The surface this binder covers is a shallow patch on a small helical protein: a short loop, the helix that follows it, and the tail end of a second helix nearby. The target is an HTH cro/C1-type domain-containing protein from Alphaproteobacteria, and the sequence shown may be only one domain of it. The binder is a nanobody, a single antibody domain that grips mainly with three loops, CDR1, CDR2 and CDR3. Both chains are numbered sequentially from their first residue.

Target sequence: MKPQFVTTPSGEEMVLLSRADYDTLIDIAAEAEEDAADVAMFDARMADPEGREPLPQPVSEAILKQRVSLLKAIRLWRELGQQEVAAAAEISQGFLSDLENRKRKLTPDIARKLARVLDVPDRWLV

Starting binder sequence: QVQLVETGGGLVQPGGSLRLSCTASGFDFSKRMMTWYRQAPGKQRELVAVITMNGGTTNYTDSVRGRFTISRDNTKNMVYLQMNSLKPEDTAVYYCNVGGSGSWGQGTQVTVSS

Predicted structure:
Amino acid sequence: MKPQFVTTPSGEEMVLLSRADYDTLIDIAAEAEEDAADVAMFDARMADPEGREPLPQPVSEAILKQRVSLLKAIRLWRELGQQEVAAAAEISQGFLSDLENRKRKLTPDIARKLARVLDVPDRWLV
Amino acid sequence: QVQLVETGGGLVQPGGSLRLSCTASGFDFSKRMMTWYRQAPGKQRELVAVITMNGGTTNYTDSVRGRFTISRDNTKNMVYLQMNSLKPEDTAVYYCNVGGSGSWGQGTQVTVSS
Repeated sequence: MKPQFVTTPSGEEMVLLSRADYDTLIDIAAEAEEDAADVAMFDARMADPEGREPLPQPVSEAILKQRVSLLKAIRLWRELGQQEVAAAAEISQGFLSDLENRKRKLTPDIARKLARVLDVPDRWLV
Repeated sequence: QVQLVETGGGLVQPGGSLRLSCTASGFDFSKRMMTWYRQAPGKQRELVAVITMNGGTTNYTDSVRGRFTISRDNTKNMVYLQMNSLKPEDTAVYYCNVGGSGSWGQGTQVTVSS
């Protein structure tokens, strides 16, 4: 990306970008909003008085530092492969991969099934 | 250290039955999902059956559904595979595994031939 800066007669600085560079920045911003949704679910759980126990530290670190989805962070913390979890949840491995990579929305019904398979409270995923 | 010991394999005629057992140690068995895999000569190891920690959910690969049953006994740290209506294509070395683990036992040979 090679932006050009221009200053208007009123002193306002503006930026000229190619259409491709603009589209790239918009895509990056949209991905950041999806990550924020996972952080918001984590924060809401932490605000619950009954949920004073934090998520396991490796789960929290994976979400906050490595930006993986909550679902993927839990599976990795349980040391489970996608194939086994998908098989137990009666979904394809590809469908589970799409859920973990946020290419497909995690519905409440699927979230409850996955919570049972991963042996975690439903409230972690619903 | 994770230890997995498979037993119960053998030679059986088509249509016969075998019950495989797996004794597990070195981890908290009651907290982990257990799986059976199999590997025929020259083929990749494939998932056969899976059972969740409390035994409440099981699933199977399509080729064994209705013929094989996975179960577990958390008081004995054992997982089982009941194999009925065996076919020659079931011939393989069978392995149990604690999900996501890189540790494997020796396996137990199942041979189905007339």

The structures and the effects on binding are all computed, the latter from a structure prediction model's scoring of the interface; nothing here is measured.

In the starting model, the patch mixes acidic and greasy features. Target E79 and L80 lie in the loop, Q83, E84, A87 and A88 on the helix, and D119 just past the second helix. Binder M33 and T35 in CDR1 lean on E84, and M33 also covers L80 and A88. In CDR2, V50 rests on the two alanines, M53 reaches D119, and N59 hydrogen-bonds to the backbone of A87. Framework residues Y37 and L47 add support around E84. This starting binder is the first parent sequence; a mutant replaces it only when predicted to bind better.

The first mutant carries R32T. In the parent sequence, R32 in CDR1 forms a salt bridge with target E79. R32T is predicted to leave binding to the target about unchanged, so the parent sequence stays. T32 has no steady contact with the target, while neighboring M33 now also touches V85. The salt bridge probably counts for little in this prediction.

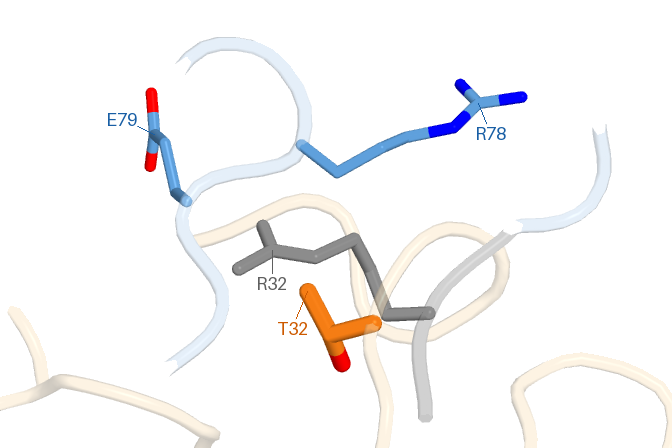
Close-up of R32T, with the old side chain in gray, the new one in orange, and target residues R78 and E79 in blue. Dashes in these pictures mark polar contacts in a single prediction; some don't hold up in repeat predictions, and the text doesn't count them.

The next mutant combines T35D, M53R and N59Y. T35 touches E84, M53 covers D119, and N59 hydrogen-bonds to the backbone of A87 while resting against it. With these swaps in place, the binder plausibly binds the target worse, by prediction, and the parent sequence stays. The model does not place the new side chains reliably, so there are no new contacts to read. One likely problem is D35, which brings a negative charge toward acidic E84, but the three swaps cannot be separated.

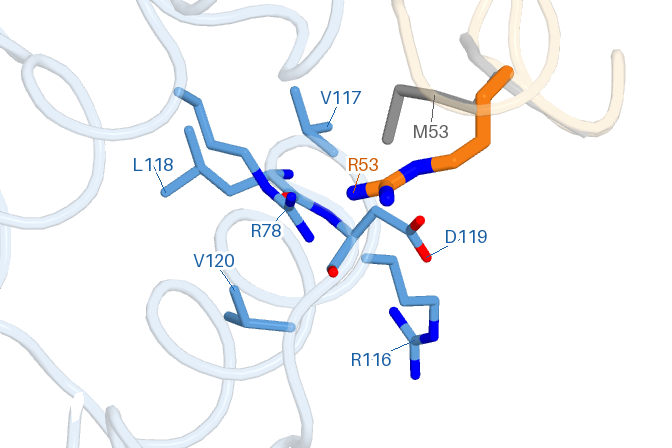
Close-up of M53R, laid onto the earlier design's pose, near target residues R78, R116, V117, L118, D119 and V120.

G100Q changes CDR3, where G100 uses its own backbone to hydrogen-bond with E84. The binder bearing G100Q is predicted to engage the target about as tightly as the parent sequence does, and the parent is kept. Q100 has no dependable modelled position. Since the original bond comes from the backbone, a new side chain need not abolish it, which may be why little changes.

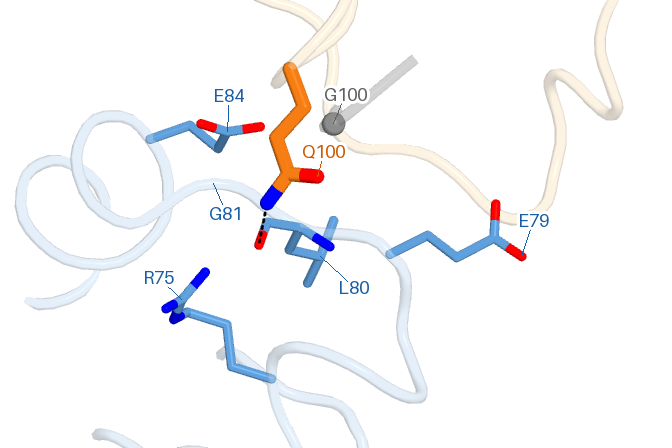
Close-up of G100Q, near target residues R75, E79, L80, G81 and E84.

Now M33W, N59A and G99I are made together. M33 covers L80, E84 and A88; N59 holds the backbone of A87; G99 in CDR3 only grazes E79, L80 and E84. Applied to this binder, the three swaps are predicted to yield a looser binder of the target, and the parent sequence remains. None of the new side chains settles into a trustworthy position. Alanine cannot make the side-chain hydrogen bond that N59 made, a likely cost, though the other two swaps may share the blame.

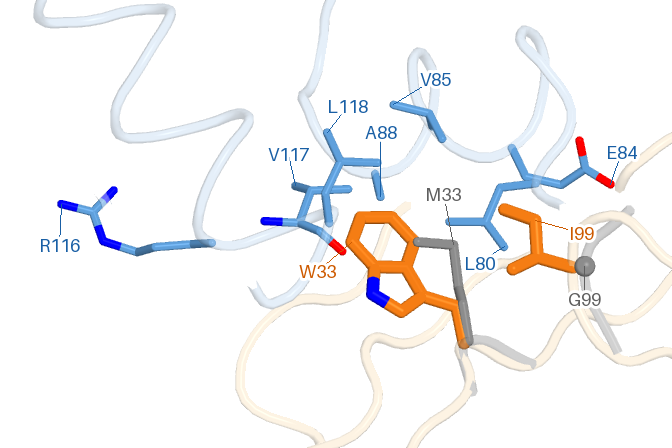
Close-up of M33W and G99I, laid onto the earlier design's pose, near target residues L80, E84, V85, A88, R116, V117 and L118.

S101F is a single swap in CDR3, at a serine with no steady contact to the target. It is predicted to leave binding to the target about unchanged, and the parent sequence carries on. The model gives F101 no reliable placement. A large aromatic ring probably adds little where the original residue has no target surface to meet.

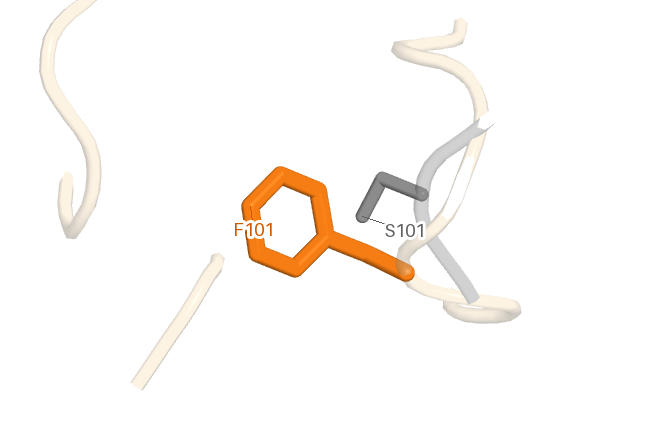
Close-up of S101F, with no target residue close enough to be drawn.

T52F, M53R and T57Y all fall in CDR2. T52 brushes A88 and V117, M53 covers D119, and T57 brushes A88. With this trio in place, the binder plausibly binds the target worse, by prediction, so the parent sequence is retained. No new contact can be read with confidence. Two bulky rings replacing two small threonines may crowd this loop, but R53 changes at the same time and the effects stay entangled.

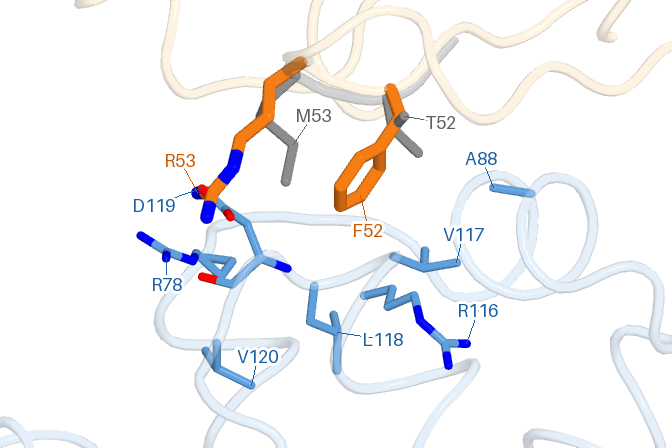
Close-up of M53R and T52F, laid onto the earlier design's pose, near target residues R78, A88, R116, V117, L118, D119 and V120.

Another mutant joins R32L, T35G and S101R. R32 pairs with E79, T35 touches E84, and S101 has no steady target contact. The binder bearing all three is predicted to engage the target about as tightly as the parent sequence does, which therefore stays. The new side chains are not placed dependably. Either these positions matter little or gains and losses cancel; the contacts cannot say which.

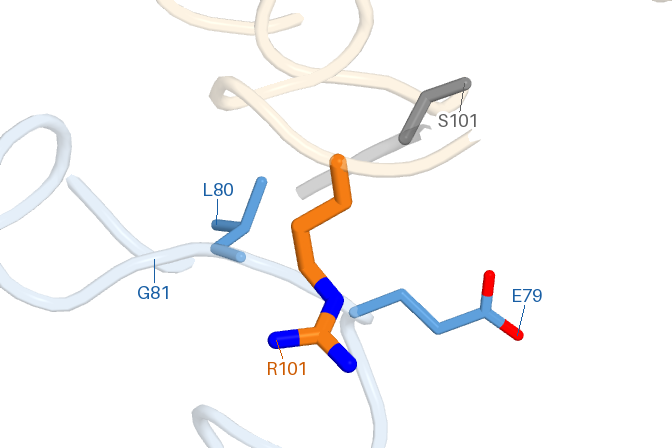
Close-up of S101R, near target residues E79, L80 and G81.

R32G and N59I come next as a pair, again touching the salt bridge to E79 and the hydrogen bond to the backbone of A87. Applied to this binder, they are predicted to yield a looser binder of the target, and the parent sequence is unchanged. Neither new residue has a reliable modelled contact. Isoleucine's side chain cannot hydrogen-bond, so losing N59 is a plausible cause, although R32G is not tested alone.

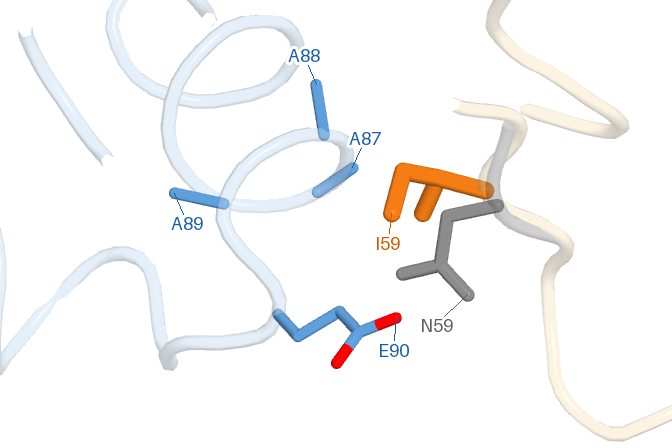
Close-up of N59I, laid onto the earlier design's pose, near target residues A87, A88, A89 and E90.

M33I and T57I are two swaps to the same greasy residue. M33 covers L80, E84 and A88, while T57 only brushes A88. Together they are predicted to strengthen binding to the target, and this mutant becomes the parent sequence. I33 now rests on L80, E84 and V85, and I57 covers R116 and V117. T52 also gains V117 and M53 gains L118, while R32 loses its salt bridge with E79. Extra nonpolar contact along the second helix likely helps, though the two swaps are not separated.

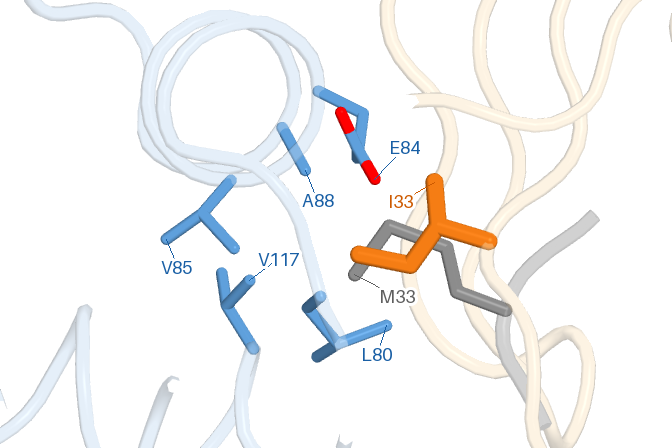
Close-up of M33I, near target residues L80, E84, V85, A88 and V117.

On this new parent, I33F is combined with G99E. I33 touches L80, E84 and V85; G99 grazes E84. With both swaps in place, the binder plausibly binds the target worse, by prediction, and the parent sequence holds. Yet contacts increase: F33 adds A88 and V117, and E99 meets G81 and E84, including a hydrogen bond to the backbone of E84. T52 loses V117. The likely penalty is E99's negative charge sitting close to that of E84.

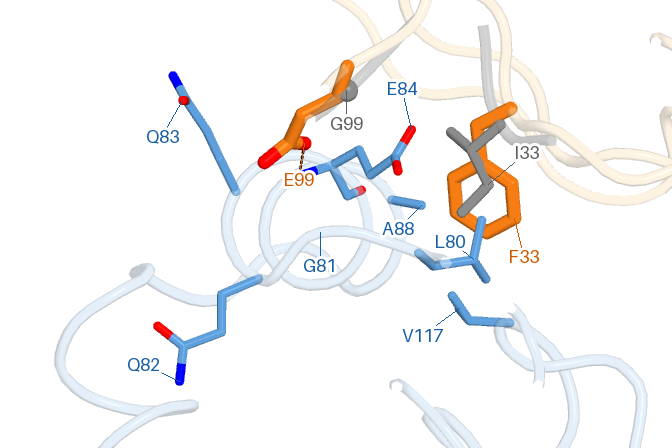
Close-up of I33F and G99E, near target residues L80, G81, Q82, Q83, E84, A88 and V117.

I33M, I57A and S101K follow as a set. I33 covers L80, E84 and V85, I57 covers R116 and V117, and S101 has no steady contact. The binder bearing these swaps is predicted to engage the target far less tightly than the parent sequence does, so the parent remains. The model offers no trustworthy placement for the new side chains. Shrinking I57 to alanine probably strips away nonpolar contact, but its share of the loss is unknown.

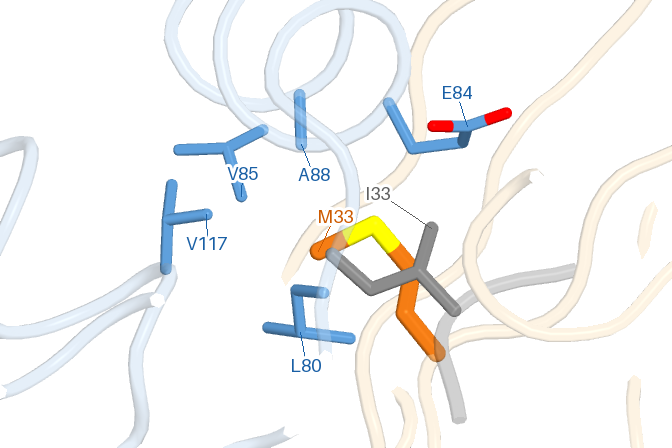
Close-up of I33M, near target residues L80, E84, V85, A88 and V117.

G99Y stands alone, at a CDR3 glycine that just grazes E84. Applied to this binder, it is predicted to yield a far looser binder of the target, and the parent sequence is kept. Y99 has no dependable position, so the contacts do not explain the drop. Tyrosine is much larger than glycine and may not fit in this parent.

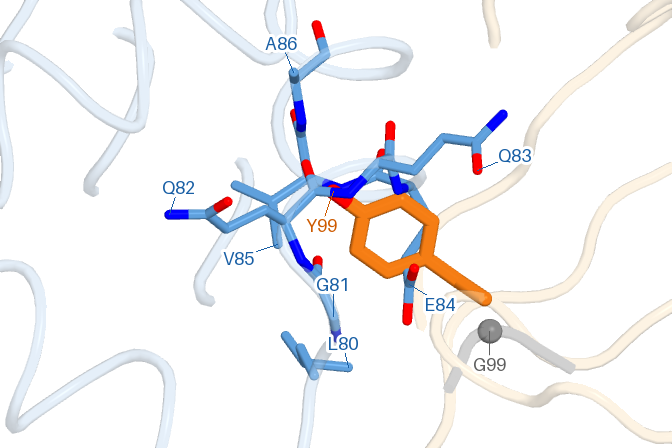
Close-up of G99Y, laid onto the earlier design's pose, near target residues L80, G81, Q82, Q83, E84, V85 and A86.

R32H returns to CDR1. In the current parent, R32 no longer forms the salt bridge, but its side chain hydrogen-bonds to the backbone of E79. R32H is predicted to strengthen binding to the target, and the mutant becomes the parent sequence. H32 merely grazes E79 and L80. The contacts thin out rather than grow, so they do not account for the gain.

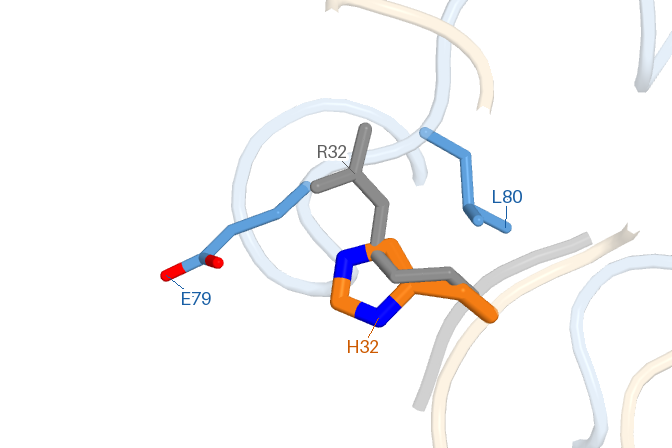
Close-up of R32H, near target residues E79 and L80.

T52V, G99Y and G100I are now made together. T52 rests on V117, G99 grazes E79 and E84, and G100 grazes E84. With these swaps in place, the binder plausibly binds the target far better, by prediction, and the mutant becomes the parent sequence. V52 keeps V117, Y99 spreads over E79, L80, G81 and E84, and I100 only grazes E79. Y99's broad contact is a likely contributor. G99Y alone fared badly earlier, but that parent had R32, T52 and G100, so the benefit seems to depend on its companions.

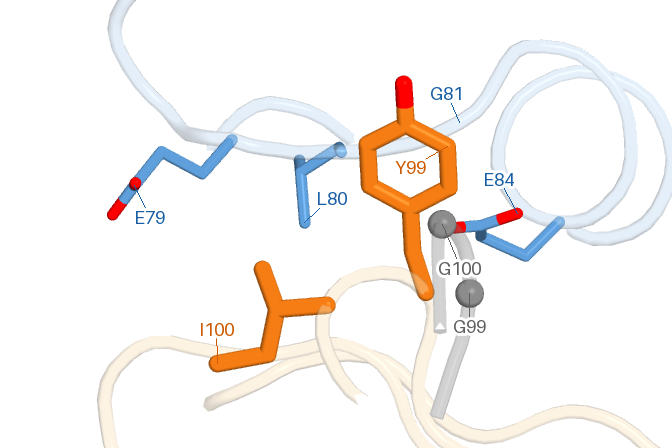
Close-up of G99Y and G100I, near target residues E79, L80, G81 and E84.

Y99P tests that tyrosine by itself, where it covers E79, L80, G81 and E84. The binder bearing Y99P is predicted to engage the target far less tightly than the parent sequence does, and the parent stays. P99 touches only E84. Proline lacks the aromatic ring, and the lost contact with the loop probably matters.

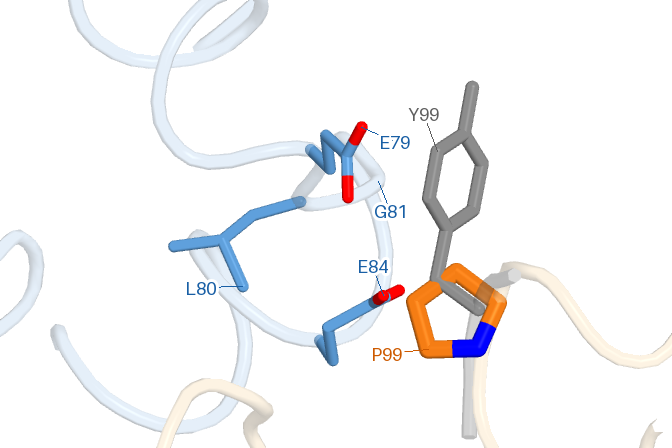
Close-up of Y99P, near target residues E79, L80, G81 and E84.

I33V, M53H and Y99W alter three contact positions at once. I33 covers L80, E84 and V85, M53 covers L118 and D119, and Y99 spans the loop and E84. Applied to this binder, they are predicted to yield a far looser binder of the target, and the parent sequence stands. No new side chain is placed reliably. Each swap changes the size of a residue that touches the target, which may spoil the fit, but no single one can be blamed.

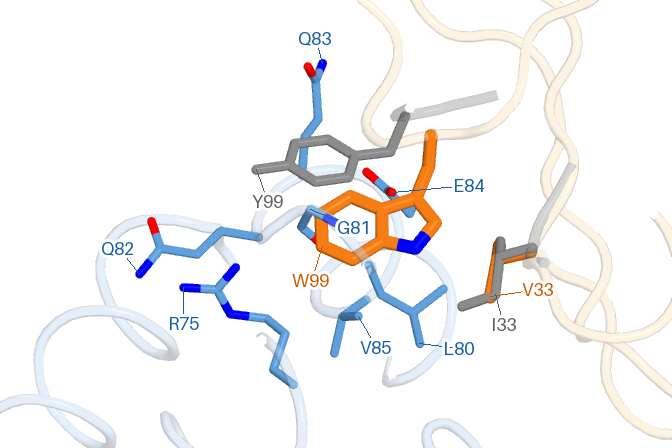
Close-up of Y99W and I33V, laid onto the earlier design's pose, near target residues R75, L80, G81, Q82, Q83, E84 and V85.

The overall best is therefore the mutant that brought in T52V, G99Y and G100I, on top of M33I, T57I and R32H. It is predicted to bind far better than the starting binder, with a confidently modelled interface. I57 now reaches A88, K113, R116 and V117, and Y37 hydrogen-bonds to Q83.

Best binder sequence: QVQLVETGGGLVQPGGSLRLSCTASGFDFSKHIMTWYRQAPGKQRELVAVIVMNGGITNYTDSVRGRFTISRDNTKNMVYLQMNSLKPEDTAVYYCNVYISGSWGQGTQVTVSS

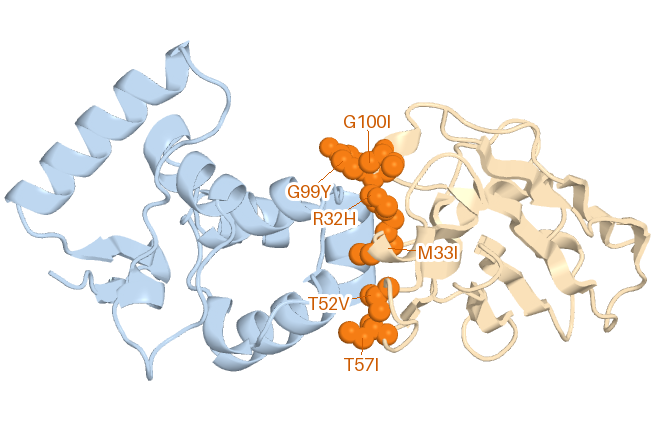
The whole final complex, with the target in pale blue, the binder in pale orange, and the side chains that differ from the start as orange spheres.

What this target wants, as far as the predictions go, is a mostly nonpolar surface with a few well-placed polar contacts. At 33 and 57 they favor isoleucine, against L80 and V85 and against V117 respectively, though the two arrived together. Valine at 52 and methionine at 53 extend the greasy contact to V117 and L118; arginine or histidine at 53 appears only in mutants that fare worse, never alone.

Position 59 favors asparagine, whose side chain holds the backbone of A87. Tyrosine, alanine and isoleucine there all sit in weaker mutants, each alongside other swaps. Position 99 favors tyrosine, but only with the right neighbors: it fails alone in an earlier parent, yet replacing it with proline in the best one is costly. At 32, histidine is favored, and the salt bridge to E79 looks dispensable.

Positions 100 and 101 look more tolerant: G100Q and S101F each change little. Near E84, added acid is best avoided, since both mutants that bring it, T35D and G99E, fare worse in company. Bulk deserves caution too, because large rings at 33, 52 and 57 appear only in weaker combinations. All of this is what the predictions favor, and whether any of these designs really binds remains unknown.